The surface this nanobody covers is made mostly of strands and an adjoining loop, where prolines, phenylalanines and valines lie beside a histidine and a few charged side chains. It belongs to a nuclear transport factor 2 family protein from Paracoccaceae. All structures and changes in binding described here are computed, not measured.

Target sequence: MGYTSFFKYMADRHLEGHDALVSRNFVFPLPIFVKDKVSVIKTEQAFRVLLAEYRATLELAGLVRTDTRQILAQRQQPDGISIAVEKQYYDINDVVCGSCQVTYFATVENDRLRFHMVEYTDIKAPMPLDQISIFKAA

Starting nanobody: QVQLQESGGGLVQAGGSLRLSCKASGILSSFNLLTWYRQAPGKERELVALITKAGFKFTVDSVKGRFTISRDNVQNTVYLEMNNLKPEDTAVYYCNADYENEEPDYWGQGTQVTVSS

Structure prediction before any mutation:
Amino acid sequence: MGYTSFFKYMADRHLEGHDALVSRNFVFPLPIFVKDKVSVIKTEQAFRVLLAEYRATLELAGLVRTDTRQILAQRQQPDGISIAVEKQYYDINDVVCGSCQVTYFATVENDRLRFHMVEYTDIKAPMPLDQISIFKAA
Amino acid sequence: QVQLQESGGGLVQAGGSLRLSCKASGILSSFNLLTWYRQAPGKERELVALITKAGFKFTVDSVKGRFTISRDNVQNTVYLEMNNLKPEDTAVYYCNADYENEEPDYWGQGTQVTVSS
Repeated sequence: MGYTSFFKYMADRHLEGHDALVSRNFVFPLPIFVKDKVSVIKTEQAFRVLLAEYRATLELAGLVRTDTRQILAQRQQPDGISIAVEKQYYDINDVVCGSCQVTYFATVENDRLRFHMVEYTDIKAPMPLDQISIFKAA
Repeated sequence: QVQLQESGGGLVQAGGSLRLSCKASGILSSFNLLTWYRQAPGKERELVALITKAGFKFTVDSVKGRFTISRDNVQNTVYLEMNNLKPEDTAVYYCNADYENEEPDYWGQGTQVTVSS
């Protein structure tokens, strides 16, 4: 089953500053893994702060477009799905300025994906994402 | 309001196994995130393993393949099965339970695990 359009929709809503339309798809507390480190985001409000920080960092780096592509979707546990996507970030000249792979661990609740855990991998420079709190890591 | 009590710690030789239990005084299935942490002397507390309400699990690389988190919602208990224990696993192990958008999370008082060489 394809989820690329949903993740593109979420990326667009995030860049447009509609953080509530993004955050409503997540369950809190939310573990977010970056490489081998974990941050637990305790509340939806804290996550909206993180989304704003993320957007500001992209804007300061001159990133004007995000492309999202589904890599894999796998059934997990009896009722879960893992969905891996690749995100690529572009500047005004259509140059790729960064990329990462993100895996979302989800259930379907009332015909909506609900994300319980998120893992970032394959984070590739040059990318200003190390200025974002979850990527600074302890 | 909710109380967590760890048990199952003790002294074990390297290569041995232990099963830690964390009994909750409330309904375990109402927690969105259940986590085991550990703290060795002179070190900061670190996350070891977690399980979400939906059953997604994570273990840190240093214990991957050796430790397994699970839960029993009927018994209101979360478990940490620890195999092939190493001296560097020596620590006080803490259980943590957290609700969505509610109160501060809840902690047990800890159980000591000591692994001798």

Residues are numbered sequentially along each chain, without an antibody scheme. In the binder's first recognition loop, CDR1, Asn32 hydrogen-bonds to the backbone of target Phe28, and Leu33 rests on target Pro29, Pro31 and Val40. In CDR2, Leu50 and Phe58 meet target Phe33, while Phe56 lies against target Phe105 and its neighbours. In CDR3, Asp98 forms a salt bridge with target Lys42. Each step makes swaps in the working design, the best binder so far.

With L33Y, T52F and F56W, the predicted complex seems far more loosely bound. Leu33 and Phe56 already fit against the target, whereas Thr52 only grazes target Pro31 and His116. Three larger aromatic side chains may crowd the interface, but the variant cannot be placed reliably, and no single swap can be blamed.

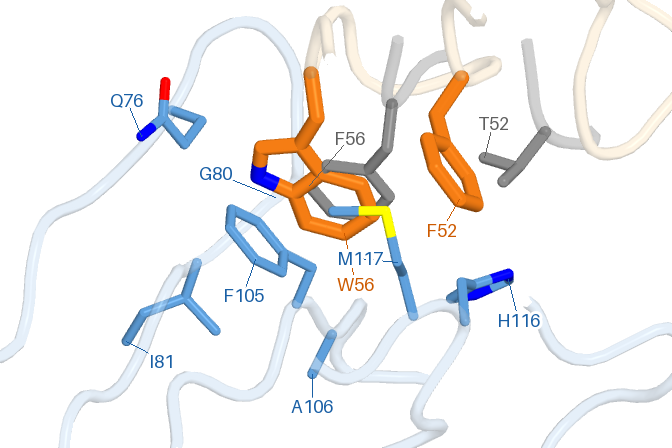
F56W and T52F are shown with old side chains in gray, new ones in orange, and target residues including Phe105, His116 and Met117 in blue. Throughout, dashed lines are the polar contacts of just the one model drawn; the discussion ignores those that don't recur across predictions.

Versus the working design, F56S is predicted to bind worse. The binder's phenylalanine spans target Gly80, Phe105, Ala106, His116 and Met117, of which serine reaches only Met117. A new hydrogen bond from binder Thr52 to target His116 apparently cannot make up for the lost nonpolar contact.

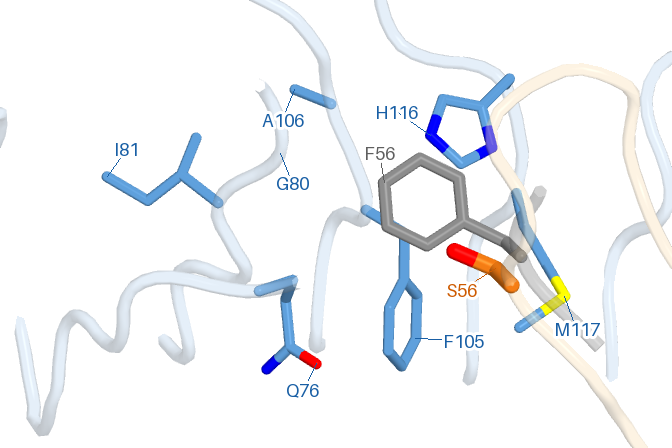
F56S is shown with target residues including Gly80, Phe105, Ala106, His116 and Met117.

The step combining L50F, T52F and F58W is a large predicted regression. Leu50 and Phe58 ordinarily share target Phe33, and here both grow along with position 52. Too much bulk in CDR2 is a plausible cause, although there is no dependable structure in which to check it.

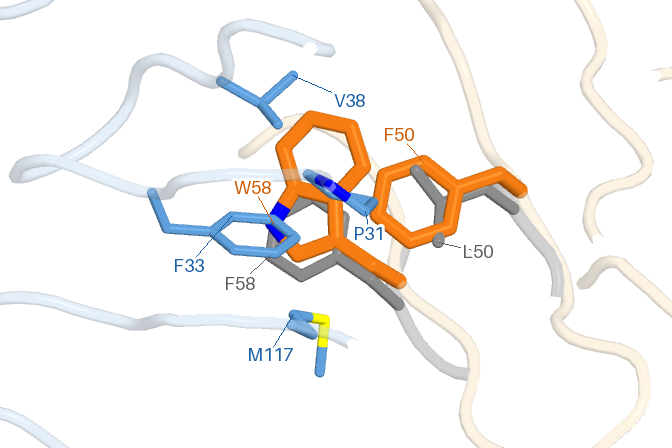
L50F and F58W are shown with target Pro31, Phe33, Val38 and Met117.

With F56I, F58Y and N101Q, the modelled complex seems more loosely bound. Ile56 keeps target Phe105 and His116 but gives up Gly80, Ala106 and Met117. Tyr58 adds target Met117, and Gln101 in CDR3 settles against target Thr43. Elsewhere, the binder's framework Leu47 gains target Phe33, and its Asp98 fits less closely against target Lys42. The shrunken footprint at position 56 echoes the serine result and may explain the loss, though the swaps are not separated.

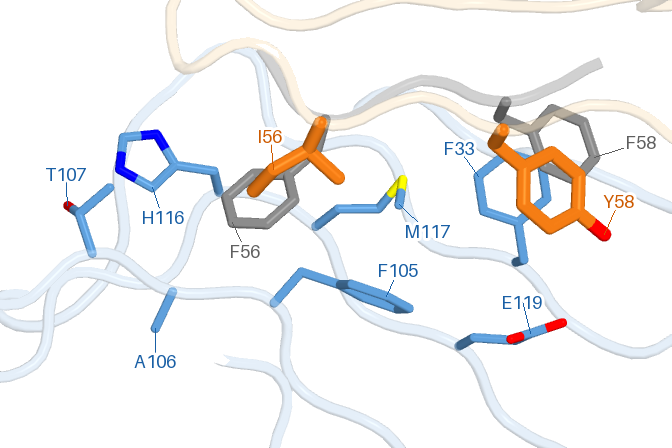
F56I and F58Y are shown with target residues including Phe33, Phe105, His116 and Met117.

Against the working design, the variant with N32L, L50W and Y99L is expected to bind worse. Leu32 still touches target Pro29 but lacks the amide that bonded to the Phe28 backbone. Trp50 adds target Val38 to Pro31 and Phe33, while Leu99 in CDR3 loses the tyrosine's faint contact with target Pro29. Either the missing bond or the added bulk could be costly.

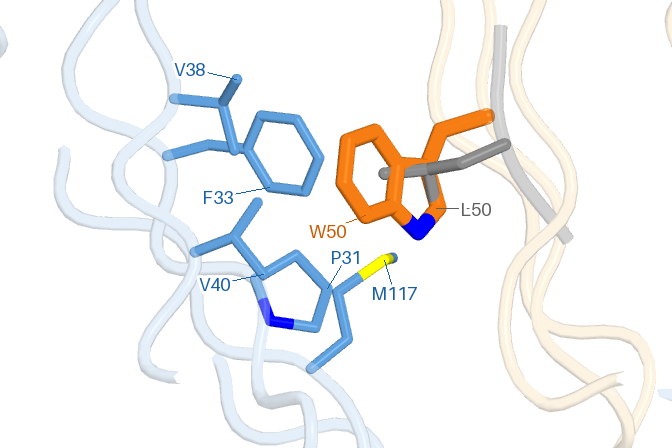
L50W is shown with target Pro31, Phe33, Val38, Val40 and Met117.

L50F alone is a predicted regression. The ring keeps leucine's contacts with target Pro31 and Phe33 and adds Met117, so lost contacts do not explain the result. Since every variant with a ring here fares worse, the site probably suits the smaller, more flexible leucine. The starting nanobody remains the working design.

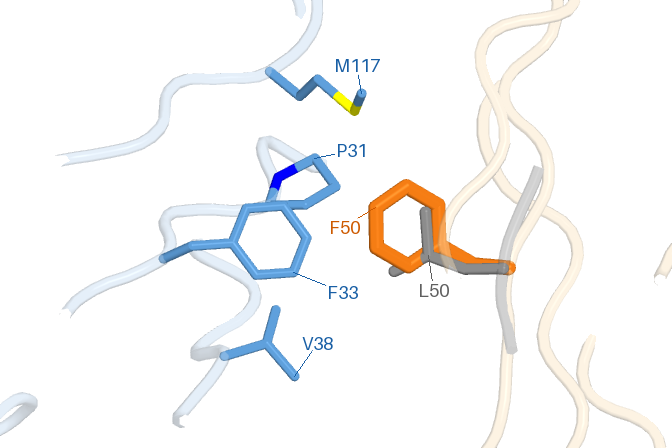
L50F is shown with target Pro31, Phe33, Val38 and Met117.

With T52L, A54V and E100H, the predicted complex seems more tightly bound, and all three swaps are carried forward. Where threonine hardly reached the target, Leu52 lies against Pro31, His116 and Met117, plausibly filling a gap without the bulk of a ring. Val54 in CDR2 adds target Thr107 to His116. In CDR3, His100 turns a marginal contact into a hydrogen bond with the backbone of target Phe28. This step alone cannot divide the credit.

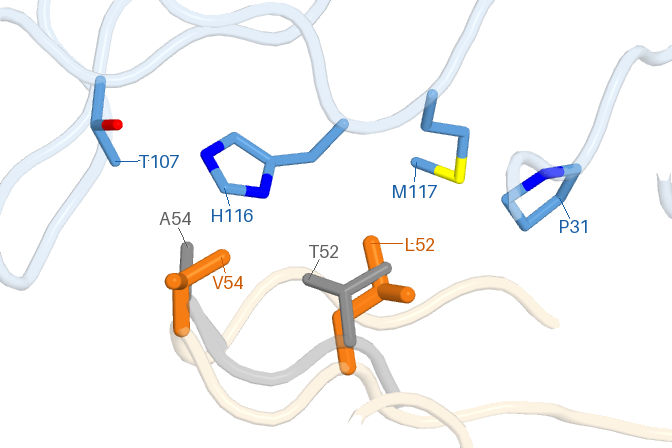
A54V and T52L are shown with target Pro31, Thr107, His116 and Met117.

Versus the new working design, Y99Q is predicted to bind about equally well and is not kept. Both side chains merely brush target Pro29. Binder His100 loses its bond to target Phe28 without evident cost, which suggests that this bond contributes little.

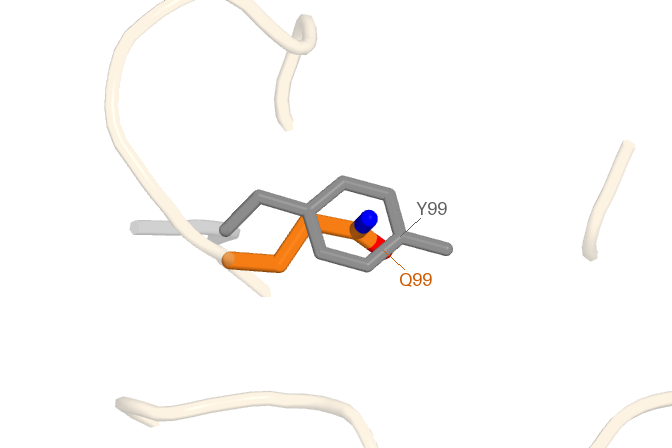
Y99Q is shown with no target residue close enough to be drawn.

V54P brings essentially no change in predicted binding, so valine stays. Proline touches the same target residues, Thr107 and His116, and one compact nonpolar side chain seems to serve as well as the other.

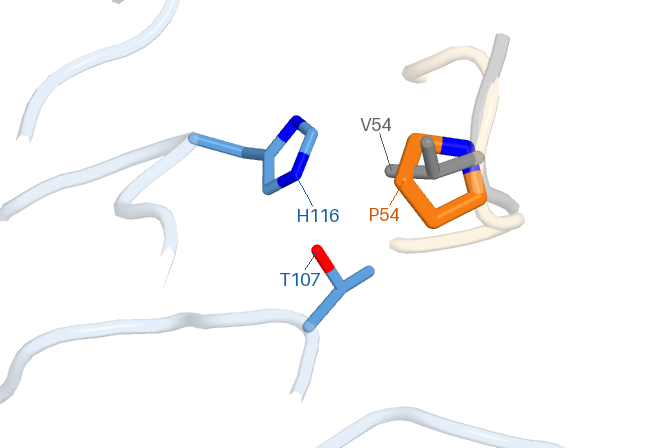
V54P is shown with target Thr107 and His116.

With N32Q, L52Y and N101R, the modelled complex seems far more loosely bound. The swaps lengthen the amide that bonds to target Phe28, replace the leucine lying against target Pro31, His116 and Met117, and put a positive charge near target Lys42. No trustworthy arrangement emerges, so the cause is uncertain. Every variant with an aromatic residue at position 52 has fared this way, but always with other swaps present.

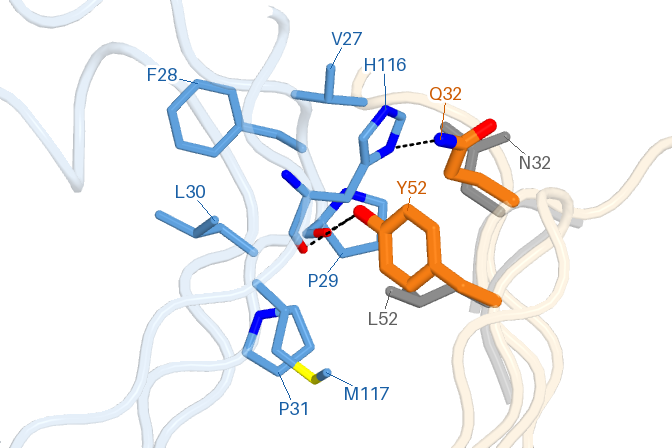
L52Y and N32Q are shown with target residues including Phe28, Pro29, Pro31, His116 and Met117.

Compared with the working design, L52A is expected to bind worse. Alanine loses leucine's hold on target Pro31, His116 and Met117 and finds no lasting contact of its own. This single swap shows that Leu52 matters, probably because it is long enough to bridge those residues, and it is retained.

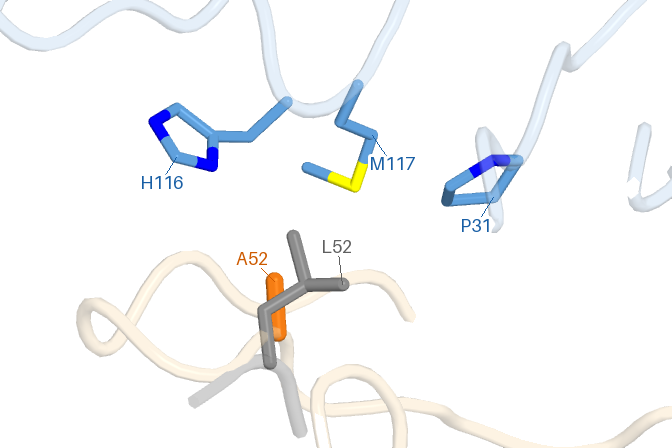
L52A is shown with target Pro31, His116 and Met117.

D98M is a predicted improvement and joins the working design. Methionine gives up the salt bridge with target Lys42, keeps Pro29 and gains Val40, while binder Asn32 loses its bond to target Phe28. Covering the nonpolar patch that binder Leu33 also touches is apparently worth more than these polar links, perhaps because a charged group must shed water to sit there.

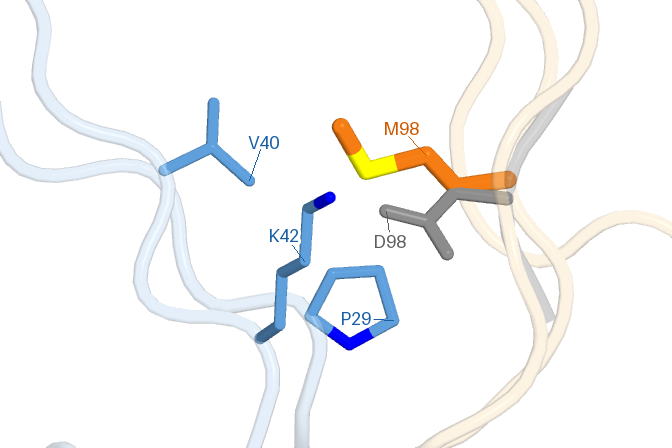
D98M is shown with target Pro29, Val40 and Lys42.

With N101L, the computed complex seems more loosely bound, and the swap is dropped. Asn101 skims target Phe28, Pro29, Lys42, Thr43 and Glu44, whereas leucine skims only Lys42 and Thr43. Such light contacts explain little, though a small amide may suit this largely polar edge better than a hydrocarbon.

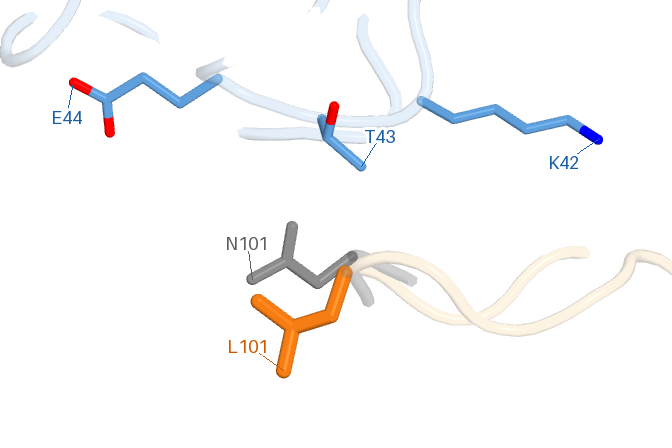
N101L is shown with target Lys42, Thr43 and Glu44.

Versus the working design, F58K is predicted to bind better and is kept. Lysine preserves the ring's contacts with target Phe33 and Met117, presumably through its hydrocarbon stem, and its charged tip forms a salt bridge with target Glu119. Changes elsewhere may also help. Binder Asn101 gains hydrogen bonds to the backbones of target Phe28 and Glu44, and binder Asp61 loses contact with the like-charged target Asp36.

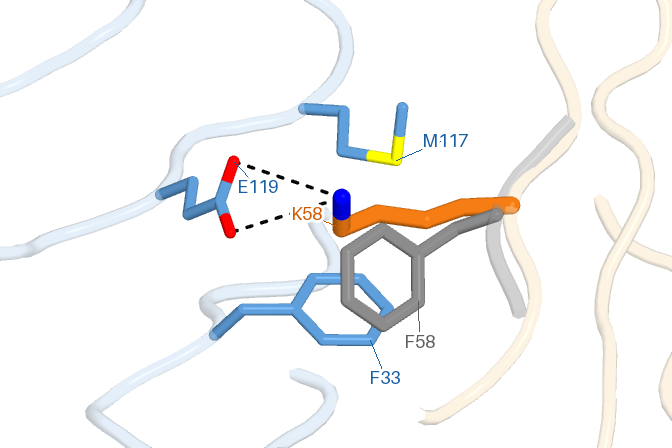
F58K is shown with target Phe33, Met117 and Glu119.

V54A leaves predicted binding about where it was, and valine stays. Alanine keeps target His116 and loses Thr107, so that contact seems dispensable, and A54V probably added little to the earlier gain.

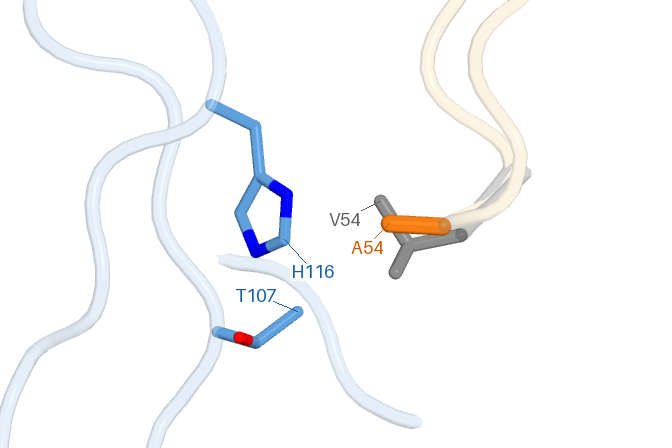
V54A is shown with target Thr107 and His116.

The best design overall carries T52L, A54V, F58K, D98M and E100H. Its interface is modelled with confidence, and it is predicted to bind far better than the starting nanobody.

Final nanobody: QVQLQESGGGLVQAGGSLRLSCKASGILSSFNLLTWYRQAPGKERELVALILKVGFKKTVDSVKGRFTISRDNVQNTVYLEMNNLKPEDTAVYYCNAMYHNEEPDYWGQGTQVTVSS

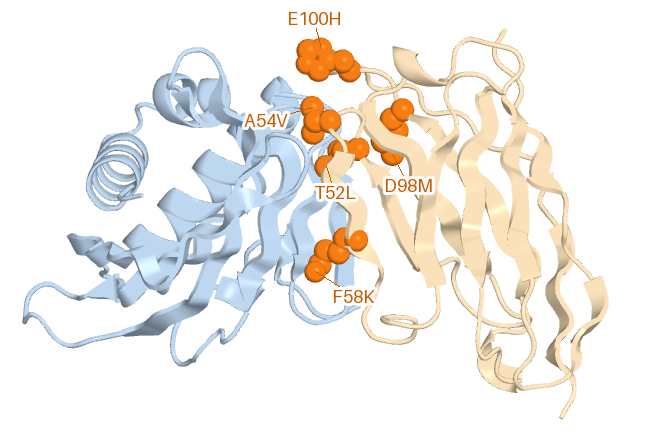
The whole final complex is shown with the target in pale blue, the binder in pale orange, and side chains that differ from the start as orange spheres.

Against this target, the predictions favor a nonpolar core of well-matched side chains. Binder Leu33 and Met98 cover target Pro29 and Val40, Leu50 covers target Pro31 and Phe33, and Leu52 links target Pro31 to His116 and Met117. Binder Phe56 supplies a broad ring against target Phe105 and Ala106, while position 54 accepts alanine, valine or proline.

Around that core, they favor polar groups with partners: binder Lys58 reaching target Glu119, Asn101 bonding to the target backbone, and binder Glu103 and Asp105 holding target Lys42 through a backbone hydrogen bond and a salt bridge, respectively. They disfavor shrinking Leu52 or Phe56, placing a ring at position 50, and putting leucine at position 101. Aromatic residues at position 52 also look best avoided, although that evidence comes only from combined swaps.